The target was a polyhydroxyalkanoic acid system protein from Gammaproteobacteria.

Target sequence: MSNIHVKRELDLNAEQCSALAEKLLDKLTAKFGGSYKPDGENYRYRHTAGVDATVEPRAGELTVNVKLGFMTRALAPQLEREMNKVLDEHLPA

Starting nanobody, numbered sequentially along the chain: QVQLVESGGGLVQAGGSLRLSCAASGRTDSIIVMGWFRQAPGKEREFVAAIVLAFGLTYYADSVKGRFTISRDNAKNTVYLQMNSLKPEDTAVYYCAASLRDPEGVEERYFDYWGQGTQVTVSS

A model of the two together, with the target as the first chain:
Amino acid sequence: MSNIHVKRELDLNAEQCSALAEKLLDKLTAKFGGSYKPDGENYRYRHTAGVDATVEPRAGELTVNVKLGFMTRALAPQLEREMNKVLDEHLPA
Amino acid sequence: QVQLVESGGGLVQAGGSLRLSCAASGRTDSIIVMGWFRQAPGKEREFVAAIVLAFGLTYYADSVKGRFTISRDNAKNTVYLQMNSLKPEDTAVYYCAASLRDPEGVEERYFDYWGQGTQVTVSS
């Protein structure tokens, strides 16, 4: 079970949602470190201190699941705020 | 192997301040959490403070919150415990501890490596 689950419907095609996923992951990496890589149609982010995320871009939709370790659970509000901030910039009018 | 060396202990009057240091060496890139425990005579070792090194997330025992601050210098593989407004009940041997994994709590059994301890004595 993930500690954070965000799903957004977006007026974007699959390629645009993938670009948004990369923008989200670039900001996460810049702020906290770690790394991400493509995983099929998805992206997998990992940080050894206990953050593991999957970003699933699809036509019209972006899903993010984050698992946090016990001592990193305090990141959840900040991570959720940052992710929603990026996604809010691309909400359909 | 990880080695932890504490310093900065000593004698101080109530209301005073001390800063403890803990330098880590060895496989320091594997350390996830560092923290401080203390043990007063006749008592069990108790949690004081911890920090998640990569993120700077800090945790404190209720008895020290607002008076003690844990901080890190990752370039030096060192953590600090700034102890302000010291009380006689803070008198204890202070131990540095490290975990190579994200522990499920702040109990001593979750920490893999320990320093030798440094004495802090707070006189009234």
């Amino acid at each position: 079970m993930s500690n954070i689950h965000v799903k957004r419907e977006l007026d974007l095609n699959a390629e645009q949602c993938s670009a948004l996923a990369e923008k989200l992951l670039d900001k996460l990496t810049a702020k906290f470190g770690g790394s991400y890589k493509p995983d099929g149609e998805n992206y997998r982010y990992r940080h050894t201190a206990g953050v593991d995320a999957t970003v699933e871009p699809r036509a019209g939709e972006l899903t993010v699941n984050v698992k946090l370790g016990f001592m990193t659970r305090a990141l959840a509000p900040q991570l959720e705020r940052e992710m929603n901030k990026v996604l809010d910039e691309h909400l359909p009018a | 192997q990880v080695q932890l060396v504490e310093s900065g202990g000593g004698l101080v009057q109530a209301g005073g301040s001390l800063r403890l240091s803990c330098a880590a060496s060895g496989r320091t890139d594997s350390i996830i959490v560092m923290g401080w425990f203390r043990q007063a005579p006749g008592k069990e070792r108790e949690f004081v403070a911890a920090i998640v090194l990569a993120f700077g997330l800090t945790y404190y025992a209720d008895s020290v919150k607002g008076r003690f601050t844990i901080s890190r210098d990752n370039a030096k593989n060192t953590v600090y415990l700034q102890m302000n407004s010291l009380k006689p009940e803070d008198t204890a041997v202070y131990y540095c501890a490290a975990s190579l994994r994200d522990p499920e709590g702040v109990e001593e059994r979750y920490f893999d490596y320990w320093g030798q301890g440094t004495q802090v004595t707070v006189s009234s």

All structures and binding effects described here were predicted by computation, and none was measured.

The first trial combined F55H in the binder's CDR2 with E104S in CDR3. F55 lay against target residues F32, H47, A49, V51, T72 and L75, whereas E104 only grazed the target's F70. The prediction was that the pair greatly weakened binding. The variant could not be placed reliably on the target. A polar imidazole may have suited the largely nonpolar surroundings of F55 poorly, although the two substitutions were not tested separately.

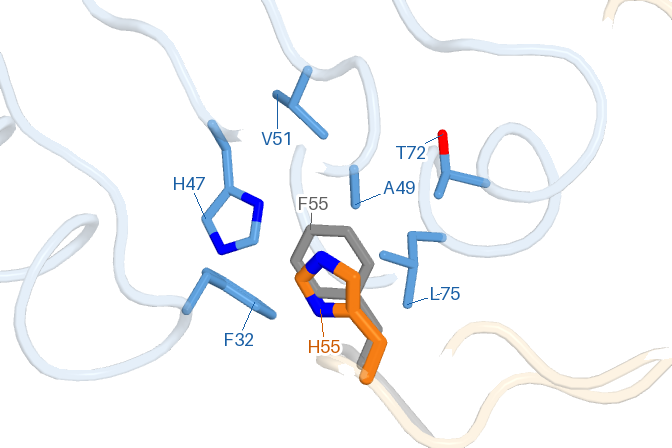
F55H beside target residues F32, H47, A49, V51, T72 and L75, with the old side chain in gray, the new one in orange and the target's residues in blue. Throughout, dashed lines are the polar contacts of just the one model drawn; the text goes by what most predictions agree on, which may be fewer bonds.

Trial 2 made P103Y, replacing a CDR3 proline that rested on the target's M71. Predicted affinity for the variant went down, and its position on the target became uncertain. Proline is compact and restricts the backbone, so tyrosine may have loosened the loop or been too large for the space beside M71.

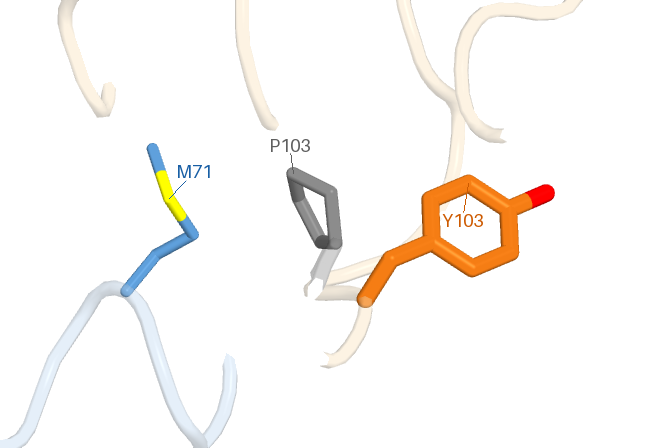
P103Y beside the target's M71.

Trial 3 paired A54I with F55I in CDR2. A54 brushed the target's H47 and A49, next to the broad patch covered by F55. Introducing the two isoleucines was predicted to lower binding sharply. No dependable model of the complex emerged. Adjacent side chains that branch close to the backbone could have strained the loop or fitted the patch badly, but their shares in the loss were unknown.

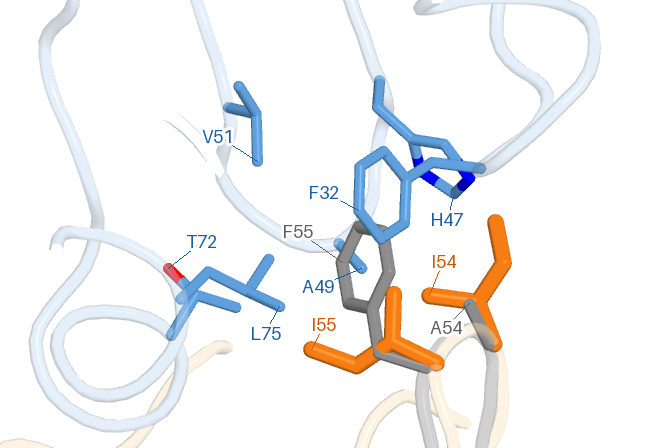
F55I and A54I, overlaid on the earlier design's pose, with target residues F32, H47, A49, V51, T72 and L75.

Trial 4 made D102S in CDR3. The aspartate lay against the target's G69 and hydrogen-bonded to the backbone of F70 and M71. The expectation from the model was that this substitution strengthened binding, and the variant became the incumbent. Serine gave up those contacts, settling against the target's A49 and forming a hydrogen bond to its backbone. A small neutral hydroxyl probably supplied a polar contact without the cost of stripping water from a carboxylate.

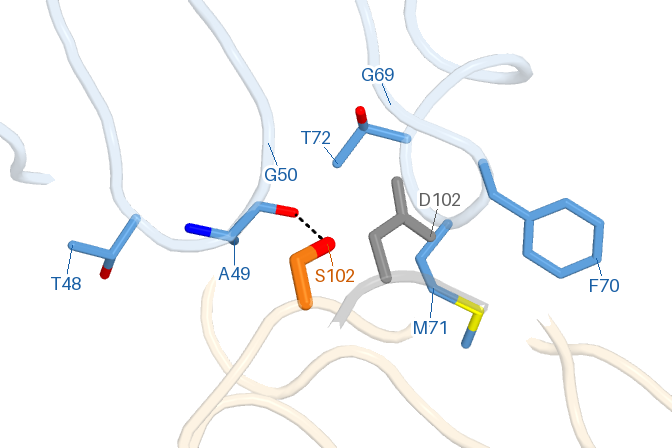
D102S among target residues A49, G69, F70 and M71.

Trial 5 added L57Y to this new incumbent, in which the CDR2 leucine touched the target's T72, A74 and L75. Predicted affinity fell steeply. Tyrosine kept contact with A74 and L75 but lost T72. Its long, rigid side chain may have fitted poorly where the target's loop runs into a helix.

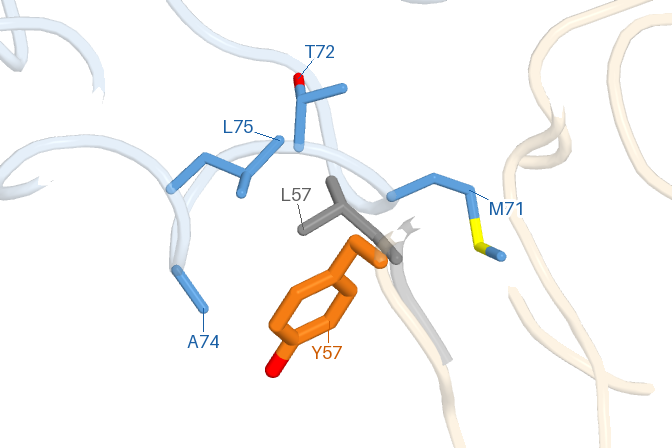
L57Y with target residues T72, A74 and L75.

Trial 6 made L57G, removing the same side chain from its place against the target's T72, A74 and L75. Introducing glycine left predicted binding essentially intact, and the incumbent stayed. Glycine made only marginal contact with L75, while the binder's F55 lost the target's T72 and reached L79. The leucine's contacts thus appeared dispensable, perhaps because its neighbor could adjust.

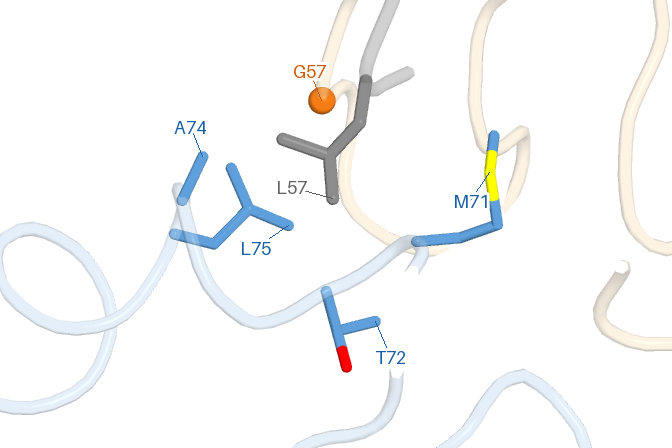
L57G with target residues T72, A74 and L75.

Trial 7 made E104L, at the CDR3 position that skimmed the target's F70. The computed result was that binding hardly changed, so the substitution was not kept. Leucine touched F70 as lightly as glutamate had. A nonpolar side chain presumably offered little where it was too peripheral to be buried.

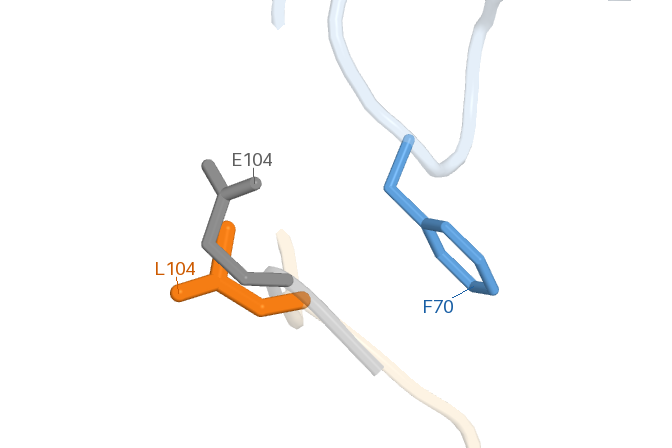
E104L near the target's F70.

Trial 8 made L57F, again replacing the leucine that met the target's T72, A74 and L75. Predicted affinity for this variant declined. Phenylalanine touched T72, L75 and L79, and the binder's Y59 gained a hydrogen bond to the backbone of T72. However, the binder's F55 lost both T72 and L75, suggesting that the new ring made its contacts at a neighbor's expense.

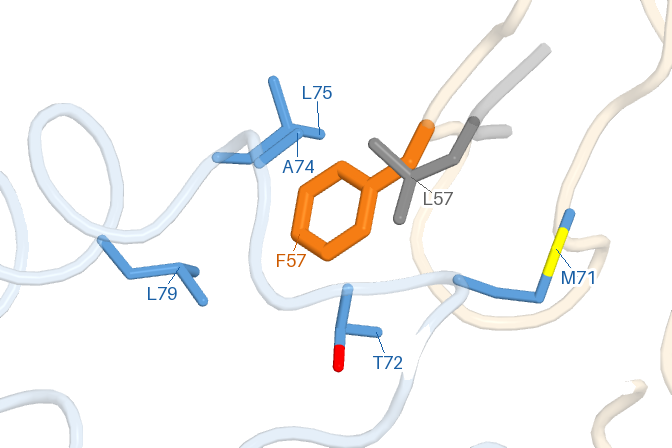
L57F with target residues T72, A74, L75 and L79.

Trial 9 made F55Y, adding a hydroxyl to the ring that lay among the target's F32, H47, A49, V51, T72 and L75. Introducing tyrosine was predicted to leave binding about the same, and the incumbent was retained. The ring preserved all these contacts, and a hydrogen bond formed to the backbone of the target's F32. That bond may merely have repaid the hydroxyl's lost interactions with water.

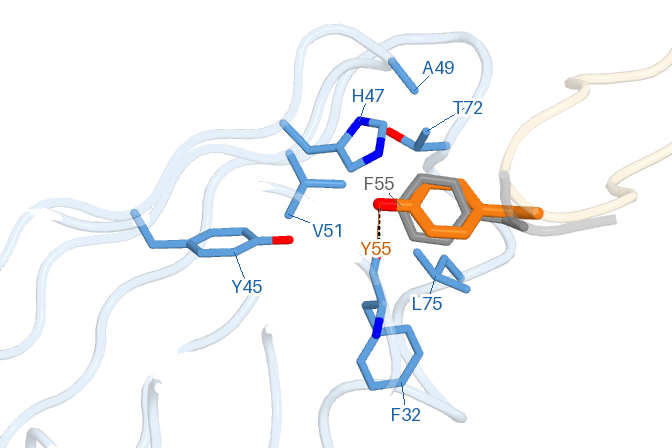
F55Y among target residues F32, H47, A49, V51, T72 and L75.

Trial 10 made Y59W in CDR2. The tyrosine rested on the target's M71 and hydrogen-bonded to its backbone. The prediction was that binding stayed much as it had been, and the variant was set aside. Tryptophan maintained the packing without the hydrogen bond. Either that bond contributed little, or the larger aromatic surface made up for it.

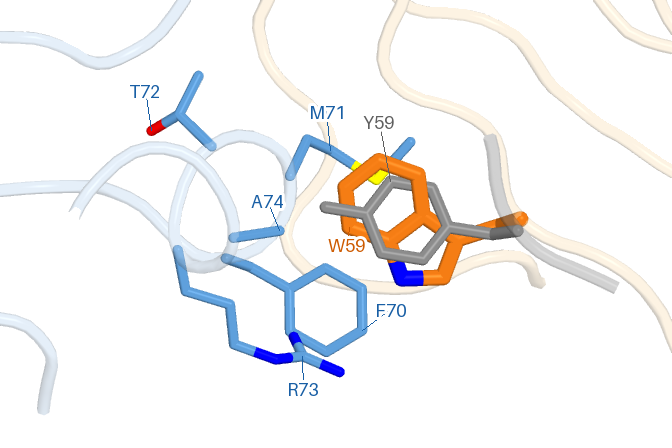
Y59W near target residues F70, M71 and T72.

Trial 11 combined F55L and Y59I, replacing both the ring that spanned the patch from the target's F32 to L75 and the one that packed and hydrogen-bonded at M71. Predicted affinity went down. Leucine reached only F32 and A49. Isoleucine touched F70 and M71 without a hydrogen bond, and the binder's V106 came to rest on F70. Reduced coverage by residue 55 was a plausible cause, though Y59I could also have contributed.

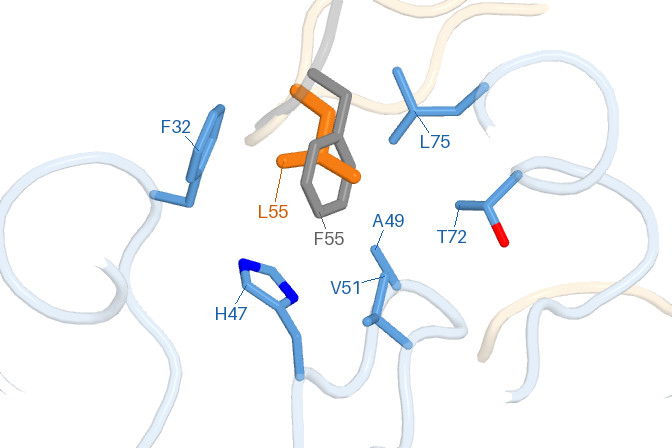
F55L with target residues F32, H47, A49, V51, T72 and L75.

Trial 12 made F55M alone, exchanging the ring in contact with the target's F32, H47, A49, V51, T72 and L75 for a thioether chain. Introducing methionine raised predicted binding, and this variant, which also carried D102S, became the incumbent. Methionine retained every partner except V51, so the contacts alone did not explain the gain. Long, unbranched and flexible, it may have followed the surface more comfortably than a flat ring.

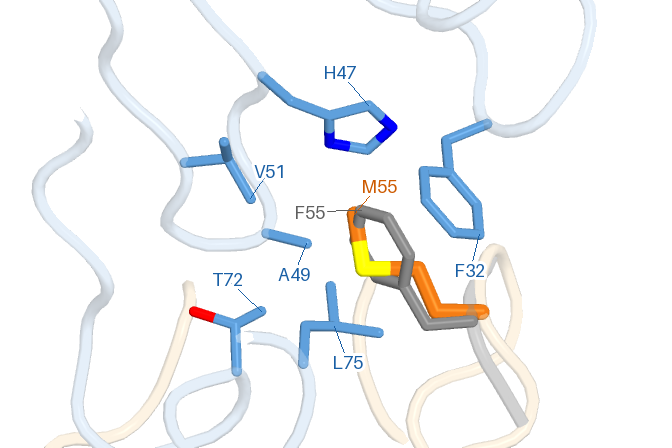
F55M among target residues F32, H47, A49, V51, T72 and L75.

Trial 13 paired L57S with P103V. In the new incumbent, L57 touched the target's T72 and L75, and P103 still lay on M71. The modelled outcome was that binding weakened severely. The variant had no well-defined binding position. Since glycine had been tolerated at 57 and tyrosine had been unfavorable at 103, loss of the proline was a reasonable suspect, but an effect of serine could not be excluded.

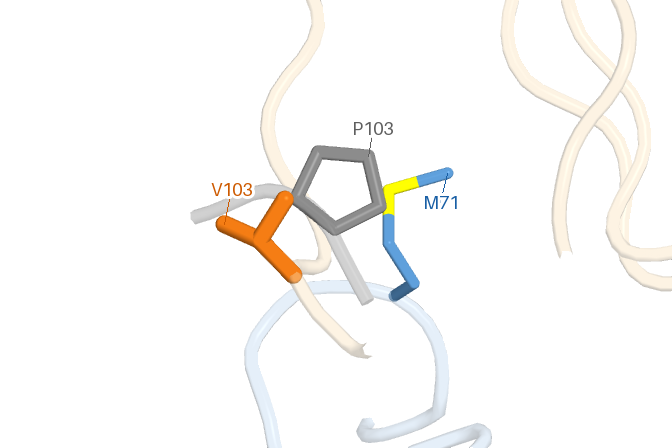
P103V, overlaid on the earlier design's pose, beside the target's M71.

Trial 14 made M55E, replacing the methionine that contacted the target's F32, H47, A49, T72 and L75. Predicted affinity dropped drastically, and no trustworthy arrangement of the two proteins was found. Glutamate has a similar reach to methionine, which pointed to charge as the difficulty: a carboxylate would be costly to bury against this mostly nonpolar patch.

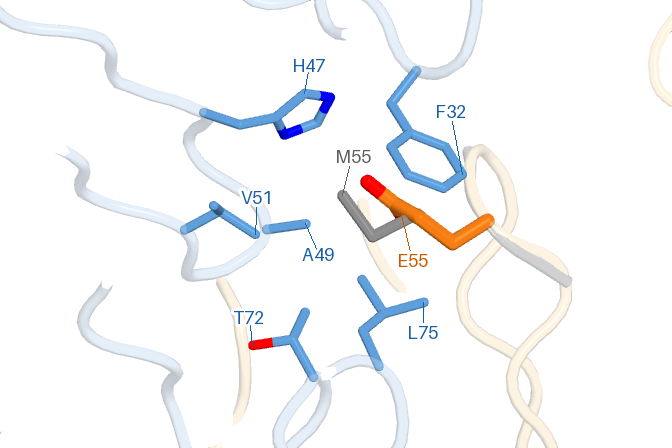
M55E, overlaid on the earlier design's pose, with target residues F32, H47, A49, V51, T72 and L75.

Trial 15 returned to L57F, now with methionine at 55 and the leucine resting on the target's T72 and L75. Introducing phenylalanine was predicted to reduce binding markedly. The ring kept both partners, but the binder's M55 lost T72. This small change did not fully account for so large a decline, although it echoed trial 8, in which the same ring appeared to disturb residue 55.

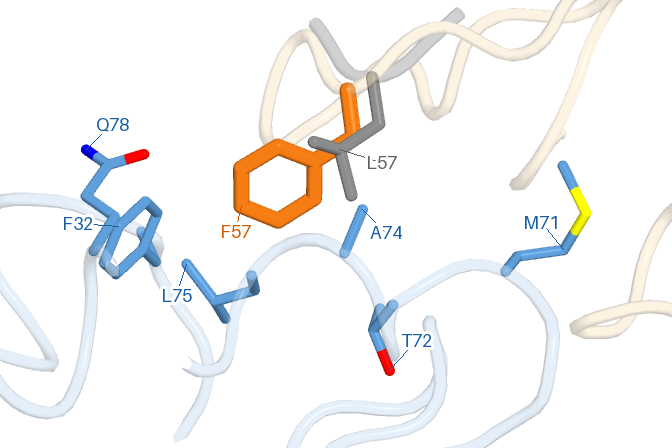
L57F with target residues F32, T72, A74 and L75.

Trial 16 made S102Q, replacing the serine that lay against the target's A49 and hydrogen-bonded to its backbone. The prediction was that binding became much weaker. Glutamine spread across the target's A49, G50 and G69 but lost the hydrogen bond. Together with the earlier aspartate, it suggested that a short, neutral side chain able to bond to A49 mattered more than a wider area of contact.

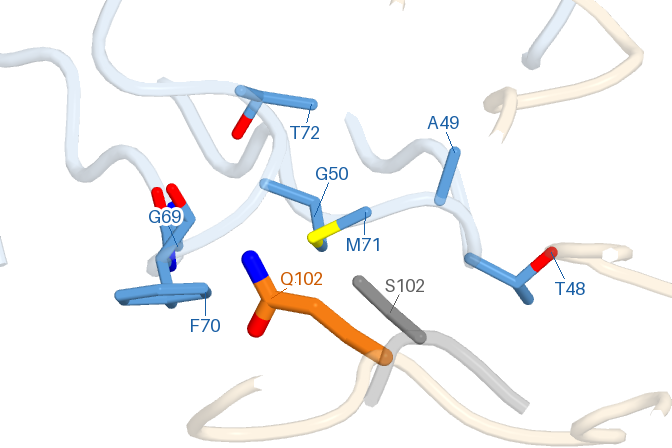
S102Q among target residues A49, G50 and G69.

Trial 17 combined G105Q and V106L in CDR3, where both original residues made only glancing contact with the target's F70. Predicted affinity went up, and the variant became the incumbent. Glutamine remained at the fringe of F70, whereas leucine lay against both F70 and M71. The longer nonpolar side chain offered a likely explanation, but replacing glycine could also have steadied the loop, and neither substitution was tested alone.

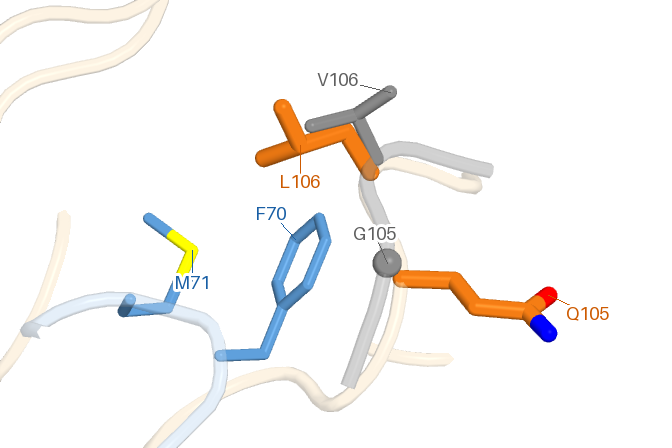
V106L and G105Q beside the target's F70 and M71.

Trial 18 made L106R, replacing the leucine newly settled on the target's F70 and M71. Introducing arginine lowered predicted binding substantially, and the complex could no longer be modelled with confidence. The charged group was probably a poor partner for these two nonpolar side chains, and the target's nearby R73 may have repelled it.

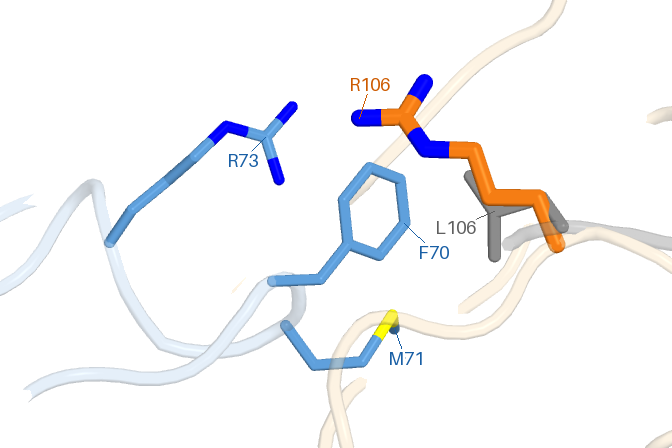
L106R, overlaid on the earlier design's pose, with target residues F70, M71 and R73.

The best design was therefore the incumbent from trial 17, carrying F55M, D102S, G105Q and V106L. Its interface was modelled with confidence, and its predicted binding was far better than that of the starting nanobody.

Final sequence: QVQLVESGGGLVQAGGSLRLSCAASGRTDSIIVMGWFRQAPGKEREFVAAIVLAMGLTYYADSVKGRFTISRDNAKNTVYLQMNSLKPEDTAVYYCAASLRSPEQLEERYFDYWGQGTQVTVSS

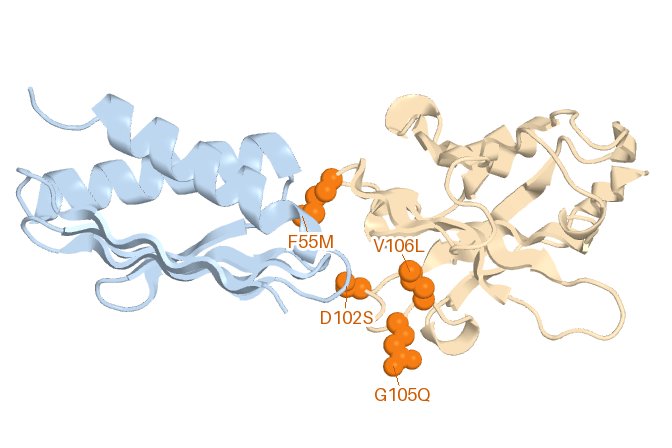
The whole final complex, with the target in pale blue, the binder in pale orange and the side chains that differ from the start as orange spheres.

Overall, the predictions favored a binder that covered two neighboring, largely nonpolar surfaces. One centered on the target's loop residue M71, which was surrounded by the binder's V33, V52, Y59, P103 and L106, with L106 also reaching the target's F70. Proline was preferred at 103, tyrosine and tryptophan served about equally at 59, and leucine was much preferred to arginine at 106. The other surface, formed by the target's F32, H47, A49, T72 and L75, called for an uncharged side chain with good reach at binder position 55. Methionine did best, followed by phenylalanine and tyrosine. Nearby, the binder's I32 lay on the target's T48 and A49, and a small serine at 102 was favored for its modelled hydrogen bond to the A49 backbone.

The predictions argued against charge at binder positions 55 and 106, aspartate or glutamine at 102, and aromatic rings at 57, where leucine or even glycine sufficed. They gave no reason to add nonpolar bulk at the peripheral position 104. Extra contacts alone were a poor guide, and the favored side chains were those that appeared to fit without displacing their neighbors.